# Side-chain recognition between a minibinder and ribosomal protein uL29

The target was large ribosomal subunit protein uL29 from Dadabacteria bacterium.

Target sequence: MATNAEELRNLTPEELNKRHRDANEELFNVRIQVATGQNPNNARVKQLRREIARILTIKKQRDTASGS

Starting minibinder sequence: SIVEKKIKFLEDLFEELKEEDVDLEYAEIMLEGAIKFIKKLLKNPDKLSAEEESRFRKLLGKFNKYYNKVVKLIEKEKKKKKKKKSQ

Here is the predicted structure of the unmutated complex.
């Protein structure tokens, strides 16, 4: 299923961090496949960048809301 | 040439990761990916010319050196947060 912001907001901090790392790892692999023409998927690159941006926004909002 | 495209991608990635605004976690993950990718290629050097192998080994050195720097910067950021506790 495509990931949406509500699904991401339900993740624990640990799950969100894992999701962020996993998305970036996949982004690397897809980017090099695109660059070399070995199974290019530009749509997936765009999807991963959007997911990473959502994750970072949620992490920033959580940091602000928790204060100290 | 697939090898040349791989080299160009890695060189362009290295320059991207040196940009002033690069997120350190992003850089860490991309550098790990690049290092693993190059190491995998070097395990089967029969498919590389001597020149190509030399180019990948030089890139591996650059990525390892910068990766170590990025890891240290991430650790320094974590220590700063601990020292700035409110009590």
């Amino acid at each position: 299923m495509a990931t949406n912001a509500e699904e991401l907001r339900n993740l624990t901090p640990e799950e969100l961090n894992k999701r962020h790392r996993d998305a970036n790892e996949e982004l690397f692999n897809v980017r090099i496949q695109v660059a070399t023409g070995q199974n290019p998927n530009n749509a997936r690159v765009k999807q991963l960048r959007r997911e990473i941006a959502r994750i970072l926004t949620i992490k920033k909002q959580r940091d602000t809301a928790s204060g100290s | 040439s697939i090898v040349e495209k791989k080299i160009k991608f890695l060189e362009d990635l290295f320059e991207e990761l040196k940009e002033e605004d690069v997120d350190l976690e992003y850089a860490e993950i991309m550098l790990e990916g690049a290092i693993k990718f190059i190491k995998k290629l070097l395990k089967n050097p029969d498919k590389l010319s001597a020149e190509e192998e030399s180019r990948f080994r030089k890139l591996l050195g650059k990525f390892n050196k910068y990766y170590n720097k990025v890891v240290k910067l991430i650790e320094k950021e974590k220590k700063k947060k601990k020292k700035k506790k409110s009590q």

All structures were modeled, and their consequences for binding are predictions that no experiment has checked.

## 1. L13F+E25Q+E28N

L13F+E25Q+E28N was predicted to diminish binding relative to the starting design. In binder helix 1, Leu13 had rested against target Phe28, and phenylalanine reached target Arg31 as well. In helix 2, however, neutral Gln25 gave up a salt bridge to target Lys59, while binder Ile29 lost contact with target Glu25. Binder position 28 had no steady partner in either form. The losses may have outweighed the added packing, and the starting sequence remained the working design.

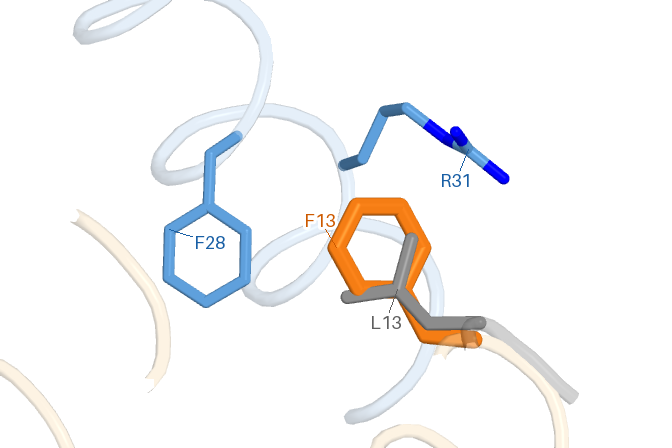
L13F is shown with the old side chain in gray, the new one in orange, and target Phe28 and Arg31 in blue. The close-ups each come from a single predicted structure, whose polar contacts are dashed; the discussion ignores those that don't recur across predictions.

## 2. L13R+Y26H+E32D

Predicted affinity was far lower for L13R+Y26H+E32D. The mutant could not be placed reliably on the target, so only the former contacts offered clues. Arginine put a charge where binder Leu13 had met the ring of target Phe28, and histidine was perhaps too short to reproduce the hydrogen bond from binder Tyr26 to target Arg31.

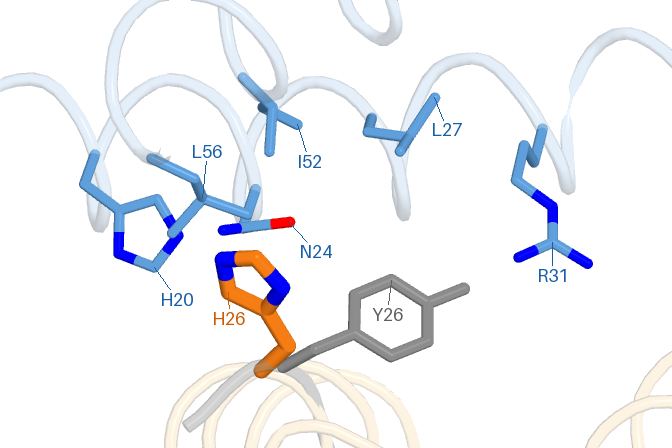
Y26H is overlaid on the working design's pose, with target residues including Asn24, Leu27 and Arg31.

## 3. K6Q+F9M+I29R

With K6Q+F9M+I29R, predicted binding was reduced. In helix 1, Gln6 settled against target Thr36, and Met9 kept the target partners of the ring it replaced: Phe28, Arg31, Ile32 and Ala35. In helix 2, Ile29 had lain across target Arg21, Asn24 and Glu25. Arginine lost the last of these and brought its positive charge close to target Arg21, making repulsion a plausible cost.

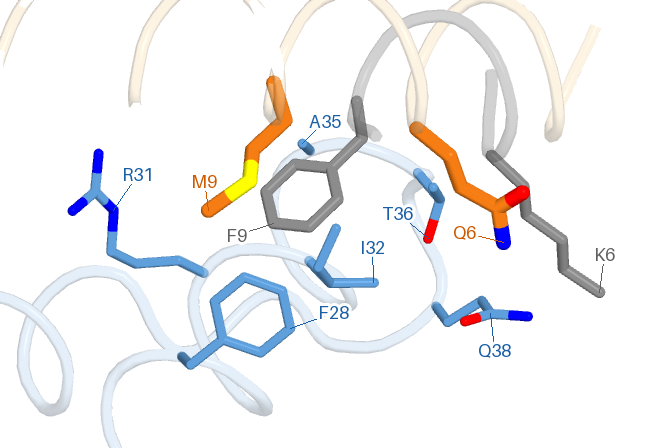
F9M and K6Q appear with target Phe28, Arg31, Ile32, Ala35, Thr36 and Gln38.

## 4. G33K+A34S+K79A

G33K+A34S+K79A was predicted to boost binding. Gly33 in binder helix 2 had only grazed target Phe28, whereas lysine lay against both that ring and target Glu25. Its long hydrocarbon stem and positive tip seemed suited to an aromatic residue beside an acidic one.

Binder Ser34 made less contact with target Phe28 than alanine had, binder Ile29 lost its contact with target Glu25, and position 79 in helix 3 had no steady partner. The new lysine packing was a likely contributor, although it was not tested alone. All three mutations entered the working design.

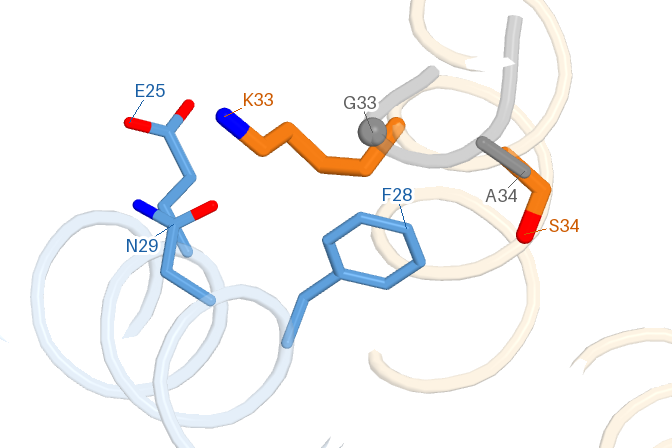
G33K and A34S are drawn beside target Glu25, Phe28 and Asn29.

## 5. L13N+E25G+M30F

Predicted binding was sharply reduced by L13N+E25G+M30F. Met30 in binder helix 2 had spanned target Asn24, Leu27 and Phe28, but the stiffer phenylalanine kept only Phe28. Binder Asn13 traded packing on that ring for a hydrogen bond to target Arg31, and Gly25 forfeited the salt bridge to target Lys59. Binder Phe37 also came away from target Phe28 and Ile32. New contacts by binder Asp23 and Tyr26 apparently could not compensate for so much lost nonpolar packing.

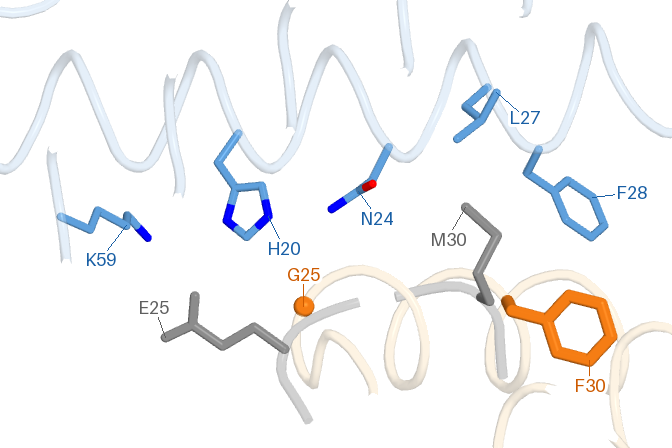
M30F and E25G are shown with target His20, Asn24, Leu27, Phe28 and Lys59.

## 6. E16K+Y26Q+S34R

The mutations E16K+Y26Q+S34R were predicted to impair binding severely, and no dependable arrangement of the complex emerged. In the working design, target Arg31 formed a salt bridge with binder Glu16 and a hydrogen bond with binder Tyr26. Reversing the charge of one partner and shortening the other may have disrupted this site, while arginine at binder position 34 may have crowded target Phe28.

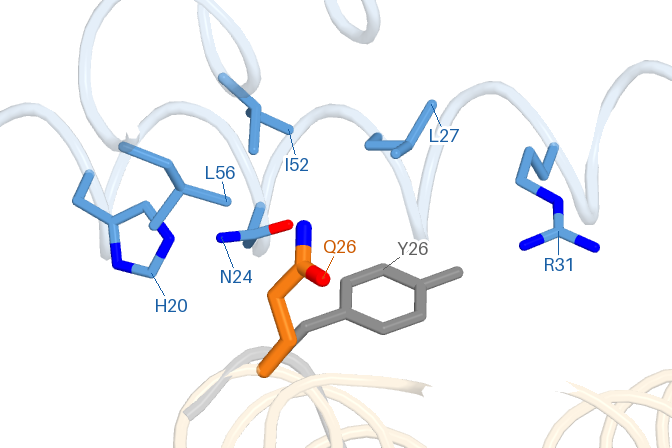
Y26Q is superimposed on the working design's pose, with target residues including His20, Leu27 and Arg31.

## 7. E25A+K33R+S34Q

For E25A+K33R+S34Q, predicted affinity was much lower. The binder's placement was too uncertain to assign new contacts. Alanine could not preserve the salt bridge from binder Glu25 to target Lys59, and the other mutations enlarged neighboring helix 2 side chains near target Phe28. Lost charge pairing, crowding or both could have been responsible.

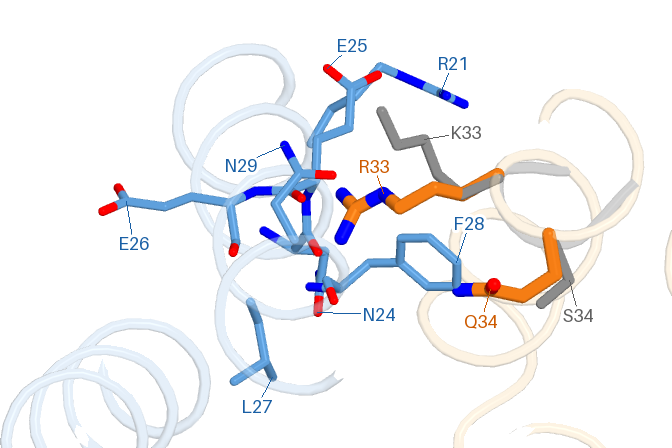
K33R and S34Q are laid onto the working design's pose near target Glu25, Phe28 and Asn29.

## 8. K5L+K6T+D23W

K5L+K6T+D23W was predicted to impair binding. In helix 1, Leu5 still leaned on target Thr36, and Thr6 only brushed target Ile32 and Thr36. In the binder loop, Trp23 met target Leu56, as aspartate had. These similar contacts did not explain the decline, but the more hydrophobic residues gained no firm new partners.

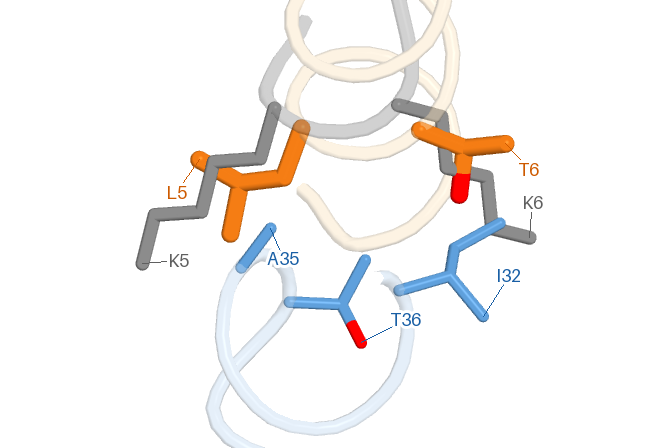
K5L and K6T appear alongside target Ile32, Ala35 and Thr36.

## 9. F9L+E28Q+E32L

Predicted affinity was lower with F9L+E28Q+E32L. Binder Leu9 retained target Arg31, Ile32 and Ala35 but no longer reached target Phe28. In helix 2, Glu32 had formed a salt bridge with target Arg21, and Glu28 had lightly touched the same arginine; neither neutral replacement held a steady contact. Losing both aromatic packing and charge pairing probably outweighed the contacts gained by binder Ile2, Lys5 and Tyr26.

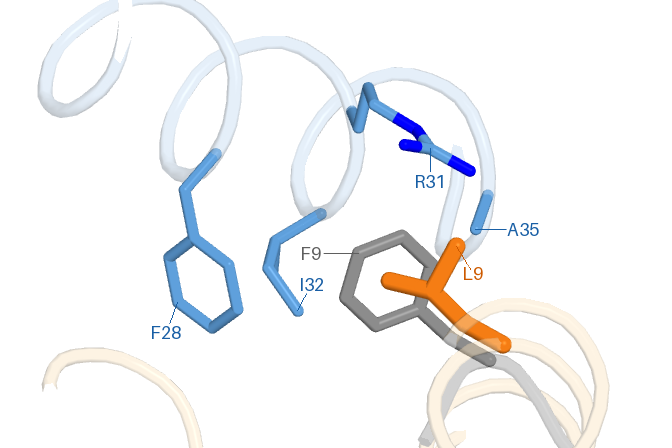
F9L is shown among target Phe28, Arg31, Ile32 and Ala35.

## 10. F9L+D23M+F37I

F9L+D23M+F37I was predicted to diminish binding greatly. The model gave no trustworthy binding mode. Binder Phe9 and Phe37 had approached target Phe28 and Ile32 from separate helices, so exchanging both rings for smaller side chains may have left this patch poorly covered. The effect of the loop mutation, beside target Leu56, could not be separated from theirs.

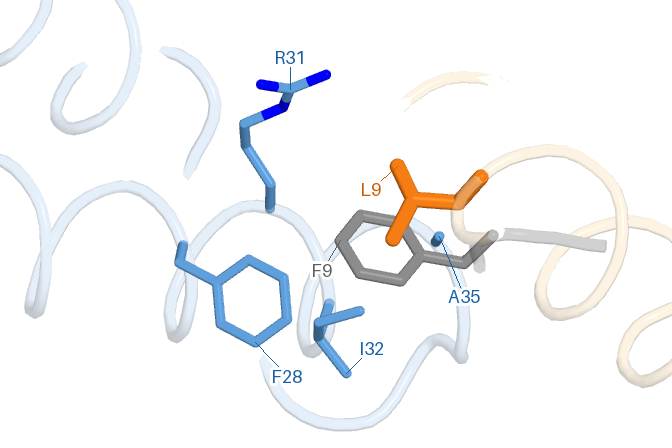
Target Phe28, Arg31, Ile32 and Ala35 are drawn around F9L.

## 11. Y26A+F37I+G61R

Predicted binding was essentially unchanged by Y26A+F37I+G61R. In helix 2, Ala26 lost the tyrosine's hydrogen bond to target Arg31, and Ile37 kept target Phe28 but lost target Ile32. Arg61 in helix 3 had no steady partner. Meanwhile, binder Asp23 gained a hydrogen bond to target His20, and binder Ile29 regained target Glu25. Gains and losses may have canceled, and the mutant was not adopted.

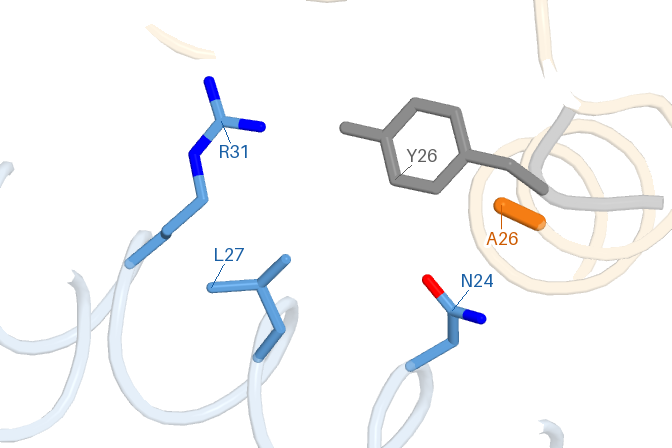
Y26A is shown with target Asn24, Leu27 and Arg31.

## 12. D12E+Y26A+G61R

Predicted affinity was higher for D12E+Y26A+G61R. Binder Ala26 again gave up the hydrogen bond to target Arg31 and only skimmed target His20 and Asn24. Again, binder Asp23 bonded to target His20 and binder Ile29 met target Glu25, perhaps because removing the bulky ring let its neighbors settle. Neither Glu12 nor Arg61 of the binder steadily engaged the target.

This mutant differed from the preceding one only in keeping Phe37 and carrying D12E. The comparison suggested a benefit from the ring's reach to target Ile32, although an indirect effect of D12E remained possible. All three mutations were carried into the working design.

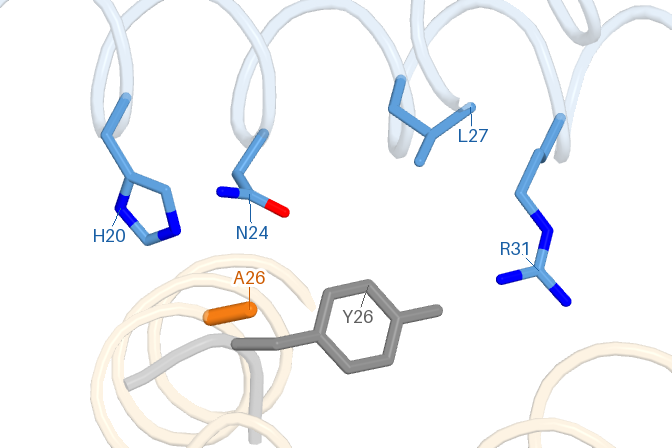
Y26A appears beside target His20, Asn24, Leu27 and Arg31.

## 13. K6Y+L13I+L31A

K6Y+L13I+L31A lowered predicted affinity. Binder Tyr6 added target Ile32 to the existing contact with target Thr36, but binder Ile13 and Phe37 both lost their packing against target Phe28. Isoleucine branches closer to the backbone than leucine and may have fitted that ring less well. Binder position 31 had no steady target contact, though shortening it could have altered the binder's own packing.

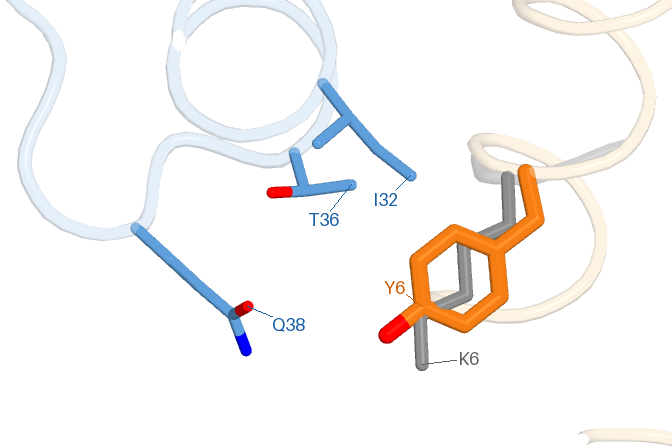
K6Y is drawn with target Ile32, Thr36 and Gln38.

## 14. K5R+L13V+I29H

With K5R+L13V+I29H, predicted binding was greatly reduced, and the geometry of the complex was left uncertain. Valine may have been too short to replace binder Leu13 against target Phe28. Histidine introduced a polar ring where binder Ile29 had fitted along target Arg21, Asn24 and Glu25. K5R, near target Thr36, conserved charge but could not be excluded as a cause.

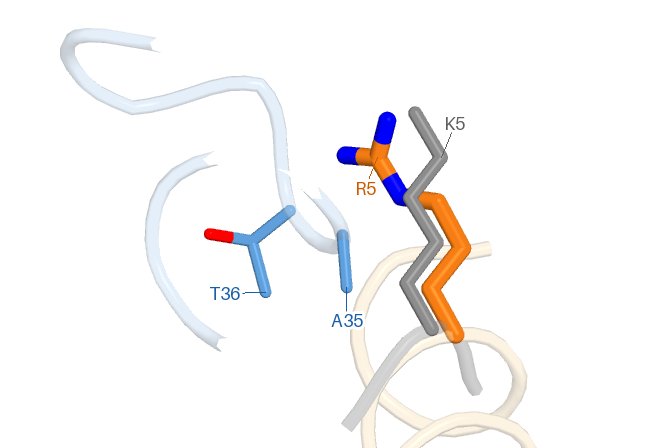
K5R is overlaid on the working design's pose beside target Ala35 and Thr36.

## 15. L13I+E25Y+I29L

L13I+E25Y+I29L was predicted to impair binding strongly. As in mutant 13, binder Ile13 and Phe37 failed to pack against target Phe28. In helix 2, Leu29 lost target Arg21, and Tyr25 found no steady partner where glutamate had by then only grazed target His20. The hydrogen bond from binder Asp23 to that histidine also disappeared. A new salt bridge between binder Lys33 and target Glu25 was apparently insufficient to offset these losses.

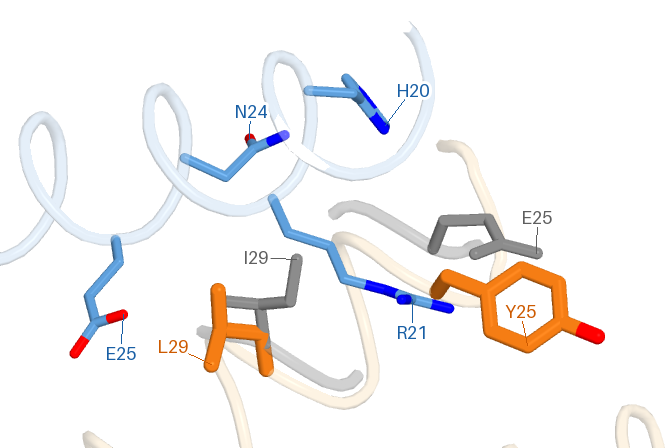
I29L and E25Y are shown with target His20, Arg21, Asn24 and Glu25.

## 16. E16Y+A26G+E32R

Predicted binding was reduced for E16Y+A26G+E32R. Binder Tyr16 lost the salt bridge to target Arg31, and binder Arg32 lost the one to target Arg21, making only a glancing contact with target Glu25. Removing the acidic partners of these arginines was the likeliest cost. Binder Gly26 kept alanine's faint contacts but may have made helix 2 less stable.

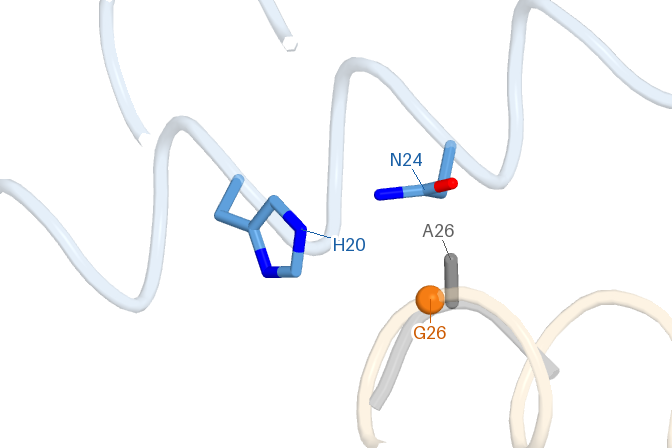
A26G appears next to target His20 and Asn24.

## 17. L13N+I29T+E32A

L13N+I29T+E32A gave far lower predicted affinity. No reliable bound structure was obtained. Small polar residues replaced binder Leu13, which had met target Phe28, and Ile29, which had covered target Arg21, Asn24 and Glu25. Binder Ala32 also lacked the charge to pair with target Arg21, so both contacting helices probably lost support.

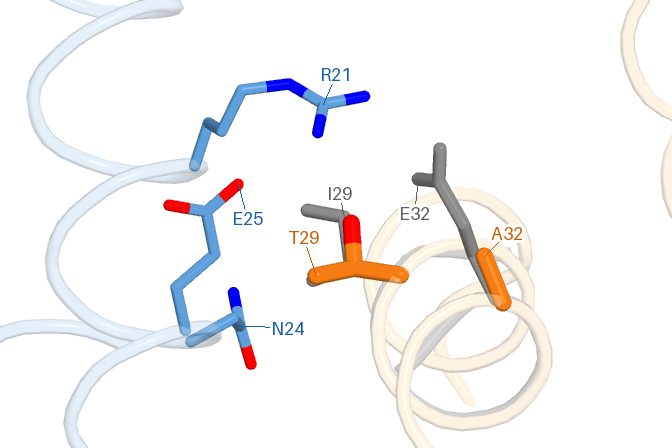
I29T and E32A are superimposed on the working design's pose with target Arg21, Asn24 and Glu25.

## The final design and what the target favors

Mutant 12 was the best design overall, with higher predicted affinity than the start and a confidently modeled interface. It carried D12E+Y26A+G33K+A34S+G61R+K79A.

Final sequence: SIVEKKIKFLEELFEELKEEDVDLEAAEIMLEKSIKFIKKLLKNPDKLSAEEESRFRKLLRKFNKYYNKVVKLIEKEKAKKKKKKSQ

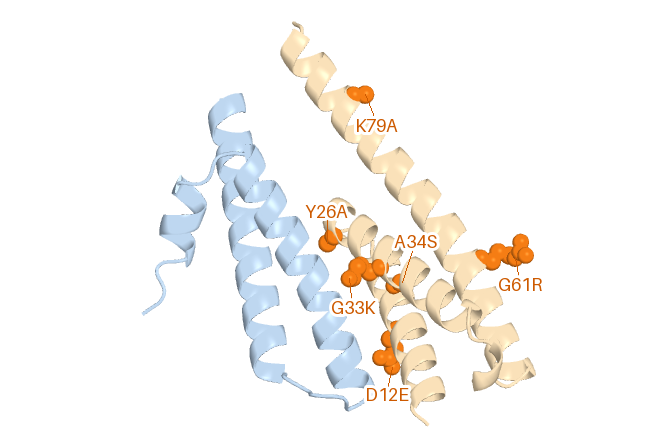
The final complex is shown with the target in pale blue, the binder in pale orange and the side chains that differ from the start as orange spheres.

Because mutations came in groups, preferences at single positions remained inferences. Above all, the predictions favored nonpolar packing around target Phe28 and Ile32. On the binder, this meant aromatic rings at positions 9 and 37, leucine at 13, flexible methionine at 30, and lysine at 33, which also touched target Glu25 and hydrogen-bonded to target Asn29.

Around that patch, the predictions favored acidic binder residues: Glu16 for target Arg31, Glu32 for target Arg21, and Asp23 for target His20. Binder Ile29 suited the surface formed by target Arg21, Asn24 and Glu25, while binder Lys5 and Lys6 flanked target Thr36. Small side chains sufficed at binder positions 26 and 34.

The predictions disfavored mutants that removed the acidic partners, placed positive charge opposite target Arg21 or Arg31, added bulk at binder position 34, or shrank the aromatic rings. Shape appeared to matter along with hydrophobicity: every mutant that replaced binder Leu13 or Ile29 had lower predicted affinity, even when the replacement was an isomer.